Student: The target is a TF-B3 domain-containing protein from Erythranthe guttata: MQRAAELLARLEQEYNLPSFVKCMLPSNVSQGFWLHLPKKFCTVNLPNEDTPVVLVDELGREHTTSYLLGRNGLSAGWRAFSMKHKLLKGDLLIFLLTEPCKFKVIHFF

The starting antibody Fv, numbered sequentially along each chain, is: VH: QVQLQESGPGLVKPSETLSLTCTVSGGSTPSILFYWTWIRQSPGKGLEWIGHIIYMIEIFYNPSLKSRLTISIDTSKTQFSLKLSSVTAADTAIYYCVRLNSLSGNEIWGQGTMVTVSS VL: DIQMTQSPSSLSASVGDRVTITCQASQDISDFLNWYQQKPGKAPKLLIYDVGTKMTGVPSRFSGSGSGTDFTFTISSLQPEDIATYFCQHMDKYGQAFGGGTKVEIK

The predicted pose of the binder on its target:
Amino acid sequence: MQRAAELLARLEQEYNLPSFVKCMLPSNVSQGFWLHLPKKFCTVNLPNEDTPVVLVDELGREHTTSYLLGRNGLSAGWRAFSMKHKLLKGDLLIFLLTEPCKFKVIHFF
Amino acid sequence: QVQLQESGPGLVKPSETLSLTCTVSGGSTPSILFYWTWIRQSPGKGLEWIGHIIYMIEIFYNPSLKSRLTISIDTSKTQFSLKLSSVTAADTAIYYCVRLNSLSGNEIWGQGTMVTVSS
Amino acid sequence: DIQMTQSPSSLSASVGDRVTITCQASQDISDFLNWYQQKPGKAPKLLIYDVGTKMTGVPSRFSGSGSGTDFTFTISSLQPEDIATYFCQHMDKYGQAFGGGTKVEIK
């Protein structure tokens, strides 16, 4: 938690880009593999339509997911991302919107 | 073009501390999202990861070297350093610094610098 | 601690031959597996990341496959400029581990 807050502060200082933090729930990483995103964030920063969203992992590798407007969440592709990165309940992810429909994702235990 | 260059003494006596610096040139924009890595290569052990710093705040070391090892990067993000204490002949290698841009996945390797541990 | 076992340690083949190199991880590493090429006197160069994704400019004759613990690197038609040592590497945010390397020579 403290390291995630320190990193967020440094990221905001260096980039000043739209971002949010998400704590992994069982429904995100073991039971259903659905990632709900903050509604206000999506309304301001994502297209008003279903669209591909790219996640850039900590090594700079791209992972395509499907953003579903009706649910404000990531569906197709999120399971593969979560499983590849062995995400667990309680893990913290920082999502930094670096380009339209592209998030840098940073993982903390 | 961004370039990494390793520098330091090429000869180090046994039991002393090996100290290397990696310098970035070529107009690179510093970023908190770079990985900074030391890797060494010897005829006997091949390529060996020494350690890396991520996000300027998390440091991970090779467990076999951890007790003798310090790596750091300065606040300008242009100078990356290695100190390895109590060296032996087993520490003789070519030492590389490596920078990964964790937004693009691009890697830049230095040319490498030979370090010999000998009396 | 993850160990990478790479084989063979060396091979000799003719121009046009198919070359296969394998790596085995001591535990499941998902798709966090890369392949490097190192020419004499030079630093290693990343060719393939995430098992099978080629870096920009890497010729189509290079490929990678596998998952979990068992991984394969293939040169479909060996060319003279492919003389090098090839390494597999596991990498994530917590650490990195290299295979012992495979020296590829032309007969």

All structures and binding effects here are inferred by computation, not observed.

The first trial mutates heavy leucine 103 to phenylalanine, heavy glycine 105 to aspartate and light serine 30 to threonine. Would the complex be more or less stable?

Tutor: Less stable, in the prediction, so the starting design remains the parent, the best so far. Heavy Phe103 shifts from target Lys104 to Thr98, and heavy 105 loses its backbone hydrogen bond to target Arg61. Extra packing by light Thr30 apparently cannot compensate.

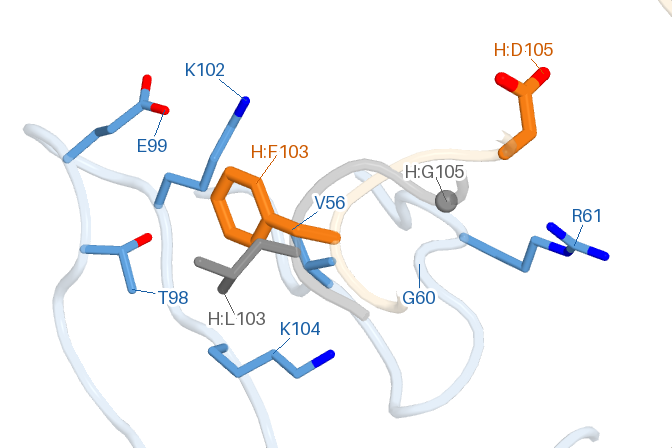
Heavy leucine 103 to phenylalanine and glycine 105 to aspartate, old side chains gray and new orange, with target Arg61, Thr98 and Lys104 blue. Dashes in these pictures mark polar contacts in a single prediction; the discussion ignores those that don't recur across predictions.

Student: Can heavy serine 31 to leucine with light serine 30 to phenylalanine out-bind the parent?

Tutor: No, it is predicted to fall far short. Both serines' hydrogen bonds vanish: heavy 31's to target Glu14 and Tyr15, and light 30's to the target Lys84 backbone. Heavy Tyr55 also lets go of target Leu7 and Glu58.

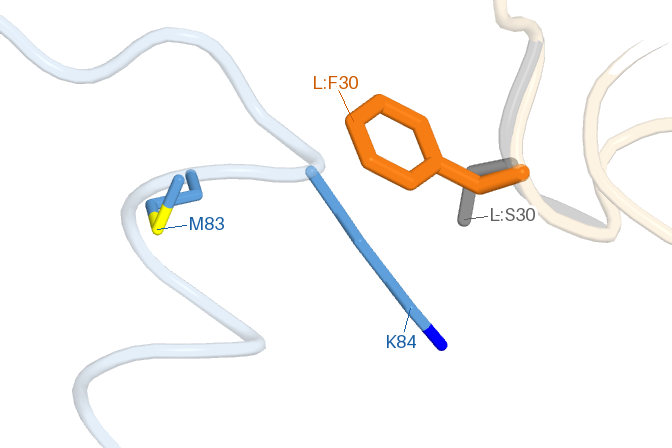
Light serine 30 to phenylalanine near target Met83 and Lys84, with the old binder overlaid on the new pose.

Student: What is the net effect of light phenylalanine 32 to alanine and light asparagine 34 to arginine?

Tutor: A predicted loss in binding. Alanine removes the ring lying against target Leu59, Lys84 and His85, while light Arg34, like the asparagine, finds no lasting target contact.

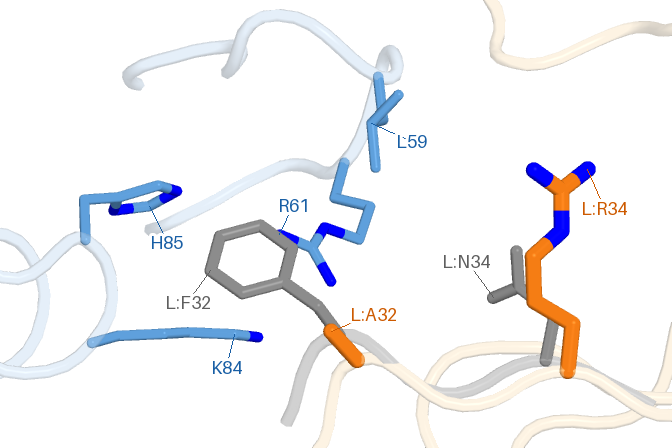
Light phenylalanine 32 to alanine and asparagine 34 to arginine, with target Leu59, Lys84 and His85.

Student: Would heavy leucine 33 to phenylalanine and light methionine 91 to glutamate make the complex more or less stable?

Tutor: More stable, as modelled, and this becomes the parent. Heavy Phe33 keeps target Leu11 and Tyr15 and also reaches Leu96 and Lys104, plausibly filling a largely hydrophobic patch better. Light 91 still rests on target Leu59. Neither mutation is tested alone.

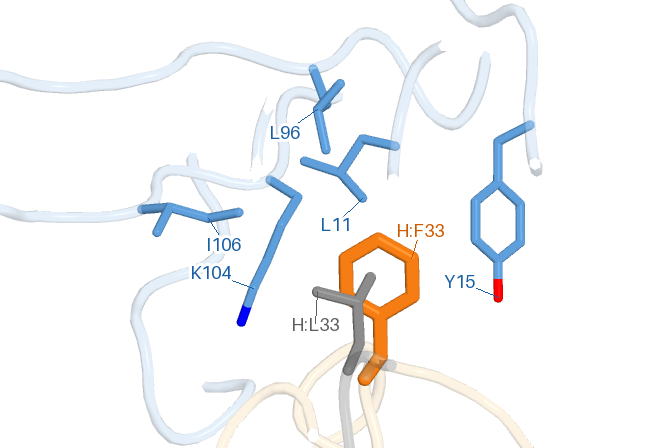
Heavy leucine 33 to phenylalanine among target Leu11, Tyr15, Leu96 and Lys104.

Student: Can heavy tyrosine 35 to tryptophan, heavy leucine 100 to lysine and light phenylalanine 32 to tryptophan beat this parent?

Tutor: No, predicted binding falls short. Heavy 100 trades packing on target Leu59 for a positive charge near target Arg61, probably a repulsion. Both tryptophans reach that leucine, but hydrogen bonds from heavy Gly105, light Asp28 and light Ser30 disappear.

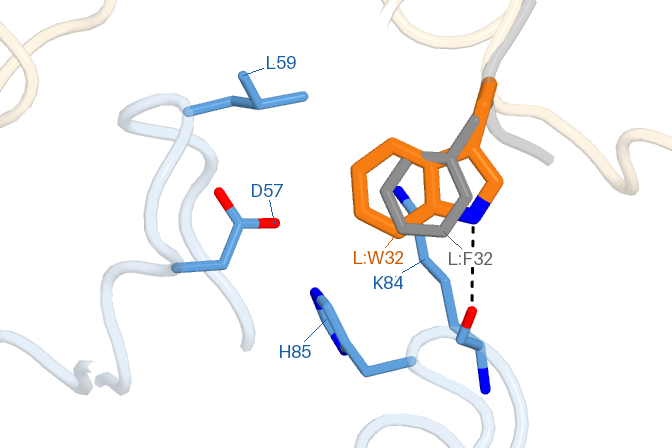
Light phenylalanine 32 to tryptophan beside target Leu59, Lys84 and His85.

Student: What do heavy serine 31 to aspartate and heavy serine 102 to arginine do overall?

Tutor: They weaken computed binding. Heavy Asp31 gains a hydrogen bond to target Tyr15, but heavy Arg102 gives up serine's side-chain bond to target Lys104 and brings like charge near target Arg61.

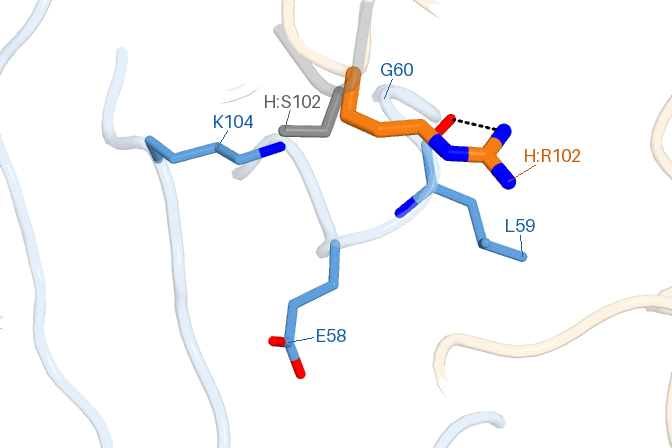
Heavy serine 102 to arginine beside target Glu58, Leu59, Gly60 and Lys104.

Student: With heavy tyrosine 35 to methionine and heavy serine 102 to threonine, would stability rise or fall?

Tutor: It is predicted to rise, and both carry forward. Heavy Thr102 preserves the hydrogen bonds to target Gly60 and Lys104 and adds packing on target Glu58, presumably through its extra methyl. Heavy Met35 exchanges tyrosine's bonds to that glutamate for nonpolar contact with target Leu59. Either could account for the gain.

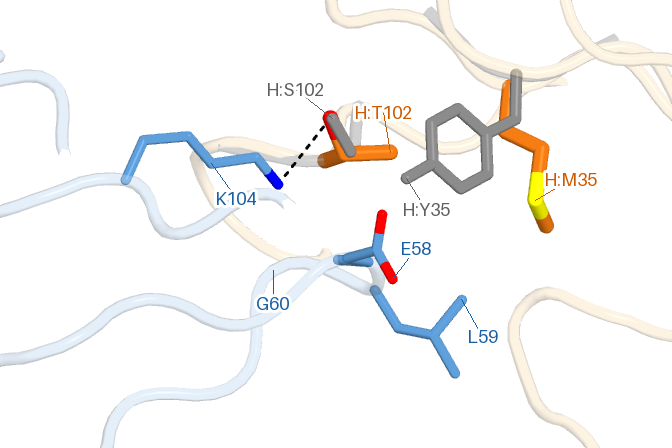
Heavy serine 102 to threonine and tyrosine 35 to methionine, with target Glu58, Leu59, Gly60 and Lys104.

Student: Can heavy methionine 56 to glutamate, light aspartate 31 to threonine and light aspartate 92 to isoleucine out-bind that design?

Tutor: Yes, in the prediction, making a new parent. Where methionine only grazes target Arg10, heavy Glu56 forms a salt bridge, though near the negative target Glu14. Light Thr31 eases off target Lys84, and light 92 stays marginal. Elsewhere, light Asp28 gains a salt bridge to target Lys86, so the credit may be shared.

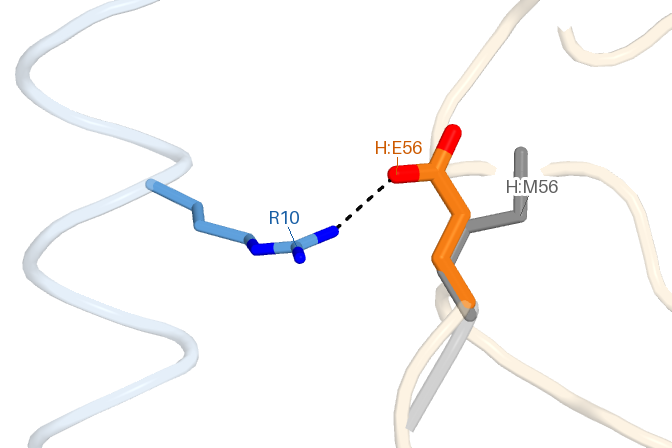
Heavy methionine 56 to glutamate beside target Arg10.

Student: What is the net effect of heavy isoleucine 32 to leucine and light tyrosine 49 to phenylalanine?

Tutor: Essentially none is predicted, so the parent stays. Heavy Leu32 covers the same target Leu7, Arg10, Leu11 and Tyr15. Light Phe49 still lies against target Arg61, suggesting the hydroxyl is dispensable.

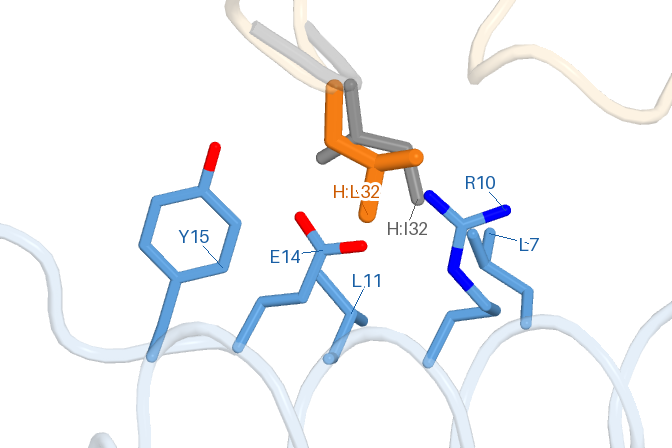
Heavy isoleucine 32 to leucine among target Leu7, Arg10, Leu11 and Tyr15.

Student: Would heavy serine 31 to glycine and light isoleucine 92 to aspartate leave the complex more or less stable?

Tutor: About equally stable, as computed, and neither is kept. Before and after, heavy 31 only brushes target Tyr15, and light 92 target Leu59. This reversal hints that light Ile92 contributes little to the earlier gain.

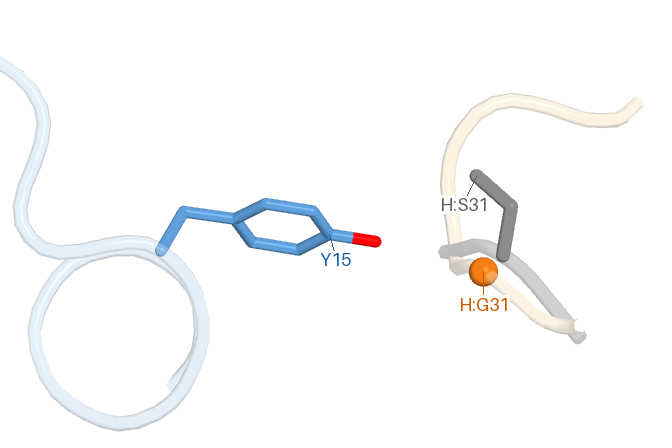
Heavy serine 31 to glycine near target Tyr15.

Student: Can heavy leucine 103 to valine with heavy glycine 105 to aspartate bind better than the parent?

Tutor: No, it is expected to fall short. Heavy Val103 still meets target Lys104, while heavy Asp105 replaces the backbone hydrogen bond to target Arg61 with a salt bridge. Both trials with this aspartate lose that bond, so glycine may permit a backbone shape that matters more than charge pairing.

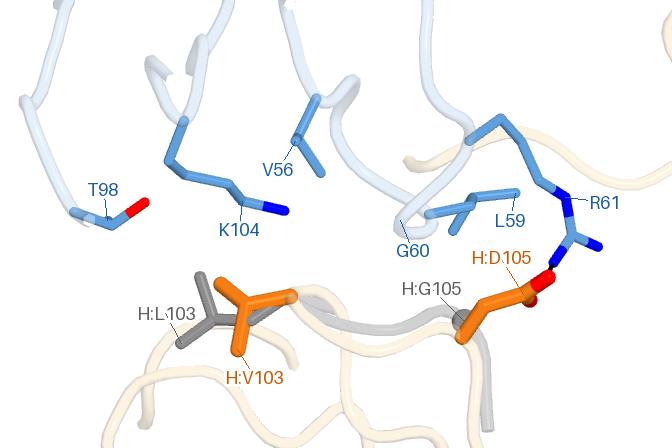
Heavy glycine 105 to aspartate and leucine 103 to valine, with target Arg61 and Lys104.

Student: What is the net result of heavy tyrosine 55 to leucine, light isoleucine 29 to valine and light isoleucine 92 to serine?

Tutor: A loss in modelled binding. Heavy Leu55 retains target Leu7 and Ile106, but loses target Lys104 and has no hydroxyl for target Glu58. Both light positions have little target contact either way.

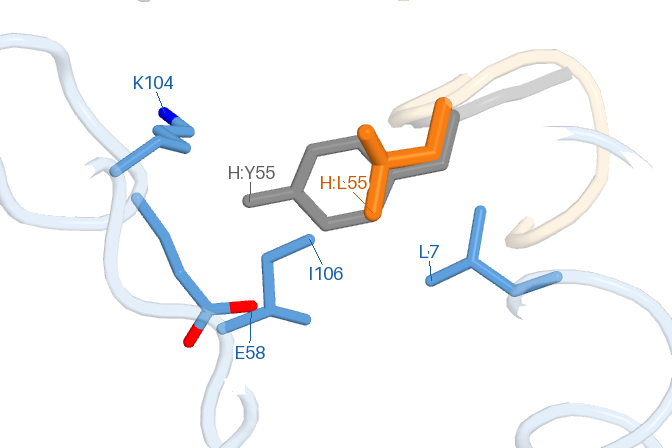
Heavy tyrosine 55 to leucine among target Leu7, Glu58, Lys104 and Ile106.

Student: If heavy isoleucine 32 to phenylalanine and heavy threonine 102 to tryptophan go in, is the complex more or less stable?

Tutor: Far less stable, by prediction. Heavy Trp102 touches more residues but loses the backbone pairing with target Gly60 and the hydroxyl bond to target Lys104. Heavy Phe33, Met35 and Tyr55 all lose contacts, suggesting crowding. Heavy Phe32 also leaves target Arg10.

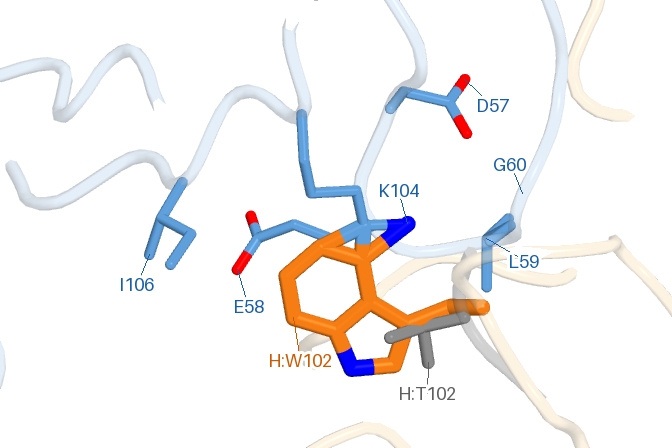
Heavy threonine 102 to tryptophan near target Glu58, Gly60, Lys104 and Ile106.

Student: Can heavy tyrosine 55 to histidine with light serine 30 to tyrosine out-bind the parent?

Tutor: No, its predicted binding is much weaker. Heavy His55 touches target Glu58 without hydrogen bonding to it. Light Tyr30 lies against target Met83 and Lys84 but forfeits serine's bond to the latter's backbone, and light Asp28 loses its salt bridge.

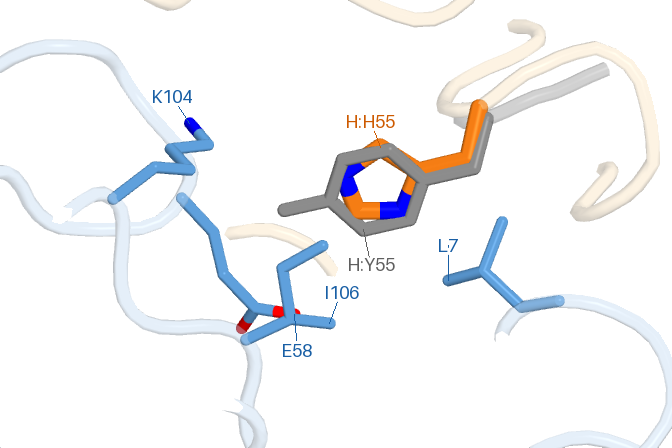
Heavy tyrosine 55 to histidine among target Leu7, Glu58, Lys104 and Ile106.

Student: What is the net effect of heavy phenylalanine 33 to tryptophan and heavy threonine 102 to arginine?

Tutor: A large predicted loss. Heavy Trp33 swaps target Tyr15 for Ile106. Heavy Arg102 puts positive charge beside target Lys104 in place of a hydrogen-bonding hydroxyl, and heavy Gly105 loses its bond to target Arg61.

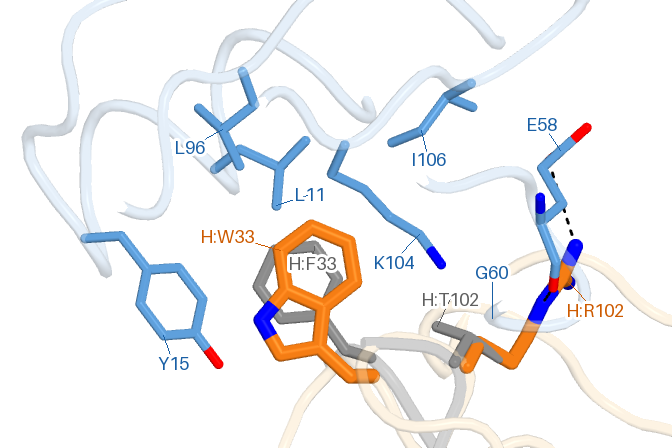
Heavy threonine 102 to arginine and phenylalanine 33 to tryptophan, with target Tyr15, Glu58, Lys104 and Ile106.

Student: Which design is best overall?

Tutor: The eighth trial's, predicted to bind far better than the start, with a confidently modelled interface. It carries heavy Phe33, Met35, Glu56 and Thr102, and light Thr31, Glu91 and Ile92: VH: QVQLQESGPGLVKPSETLSLTCTVSGGSTPSIFFMWTWIRQSPGKGLEWIGHIIYEIEIFYNPSLKSRLTISIDTSKTQFSLKLSSVTAADTAIYYCVRLNTLSGNEIWGQGTMVTVSS VL: DIQMTQSPSSLSASVGDRVTITCQASQDISTFLNWYQQKPGKAPKLLIYDVGTKMTGVPSRFSGSGSGTDFTFTISSLQPEDIATYFCQHEIKYGQAFGGGTKVEIK

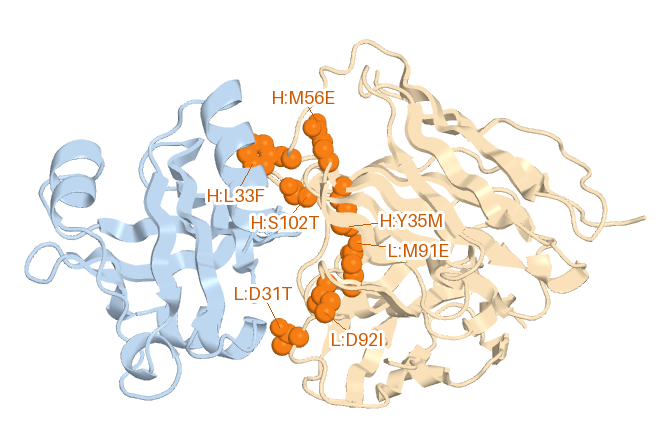
The final complex, target pale blue and binder pale orange, with side chains that differ from the start as orange spheres.

Student: What does this target want from a binder?

Tutor: The predictions favor an aliphatic residue at heavy 32 and phenylalanine at heavy 33 against target Leu11 and Tyr15, with glutamate at heavy 56 facing target Arg10. Along target Glu58 to Arg61, they favor tyrosine at heavy 55, nonpolar side chains at heavy 35 and 100, a small hydroxyl residue at heavy 102 and glycine at heavy 105. Near target Lys84, they favor light Ser30 and Phe32.

They disfavor positive charge at heavy 100 or 102, near target Arg61 and Lys104, and bulky rings that displace hydrogen bonds at heavy 102 or light 30. Because every trial combines mutations, each preference remains an inference.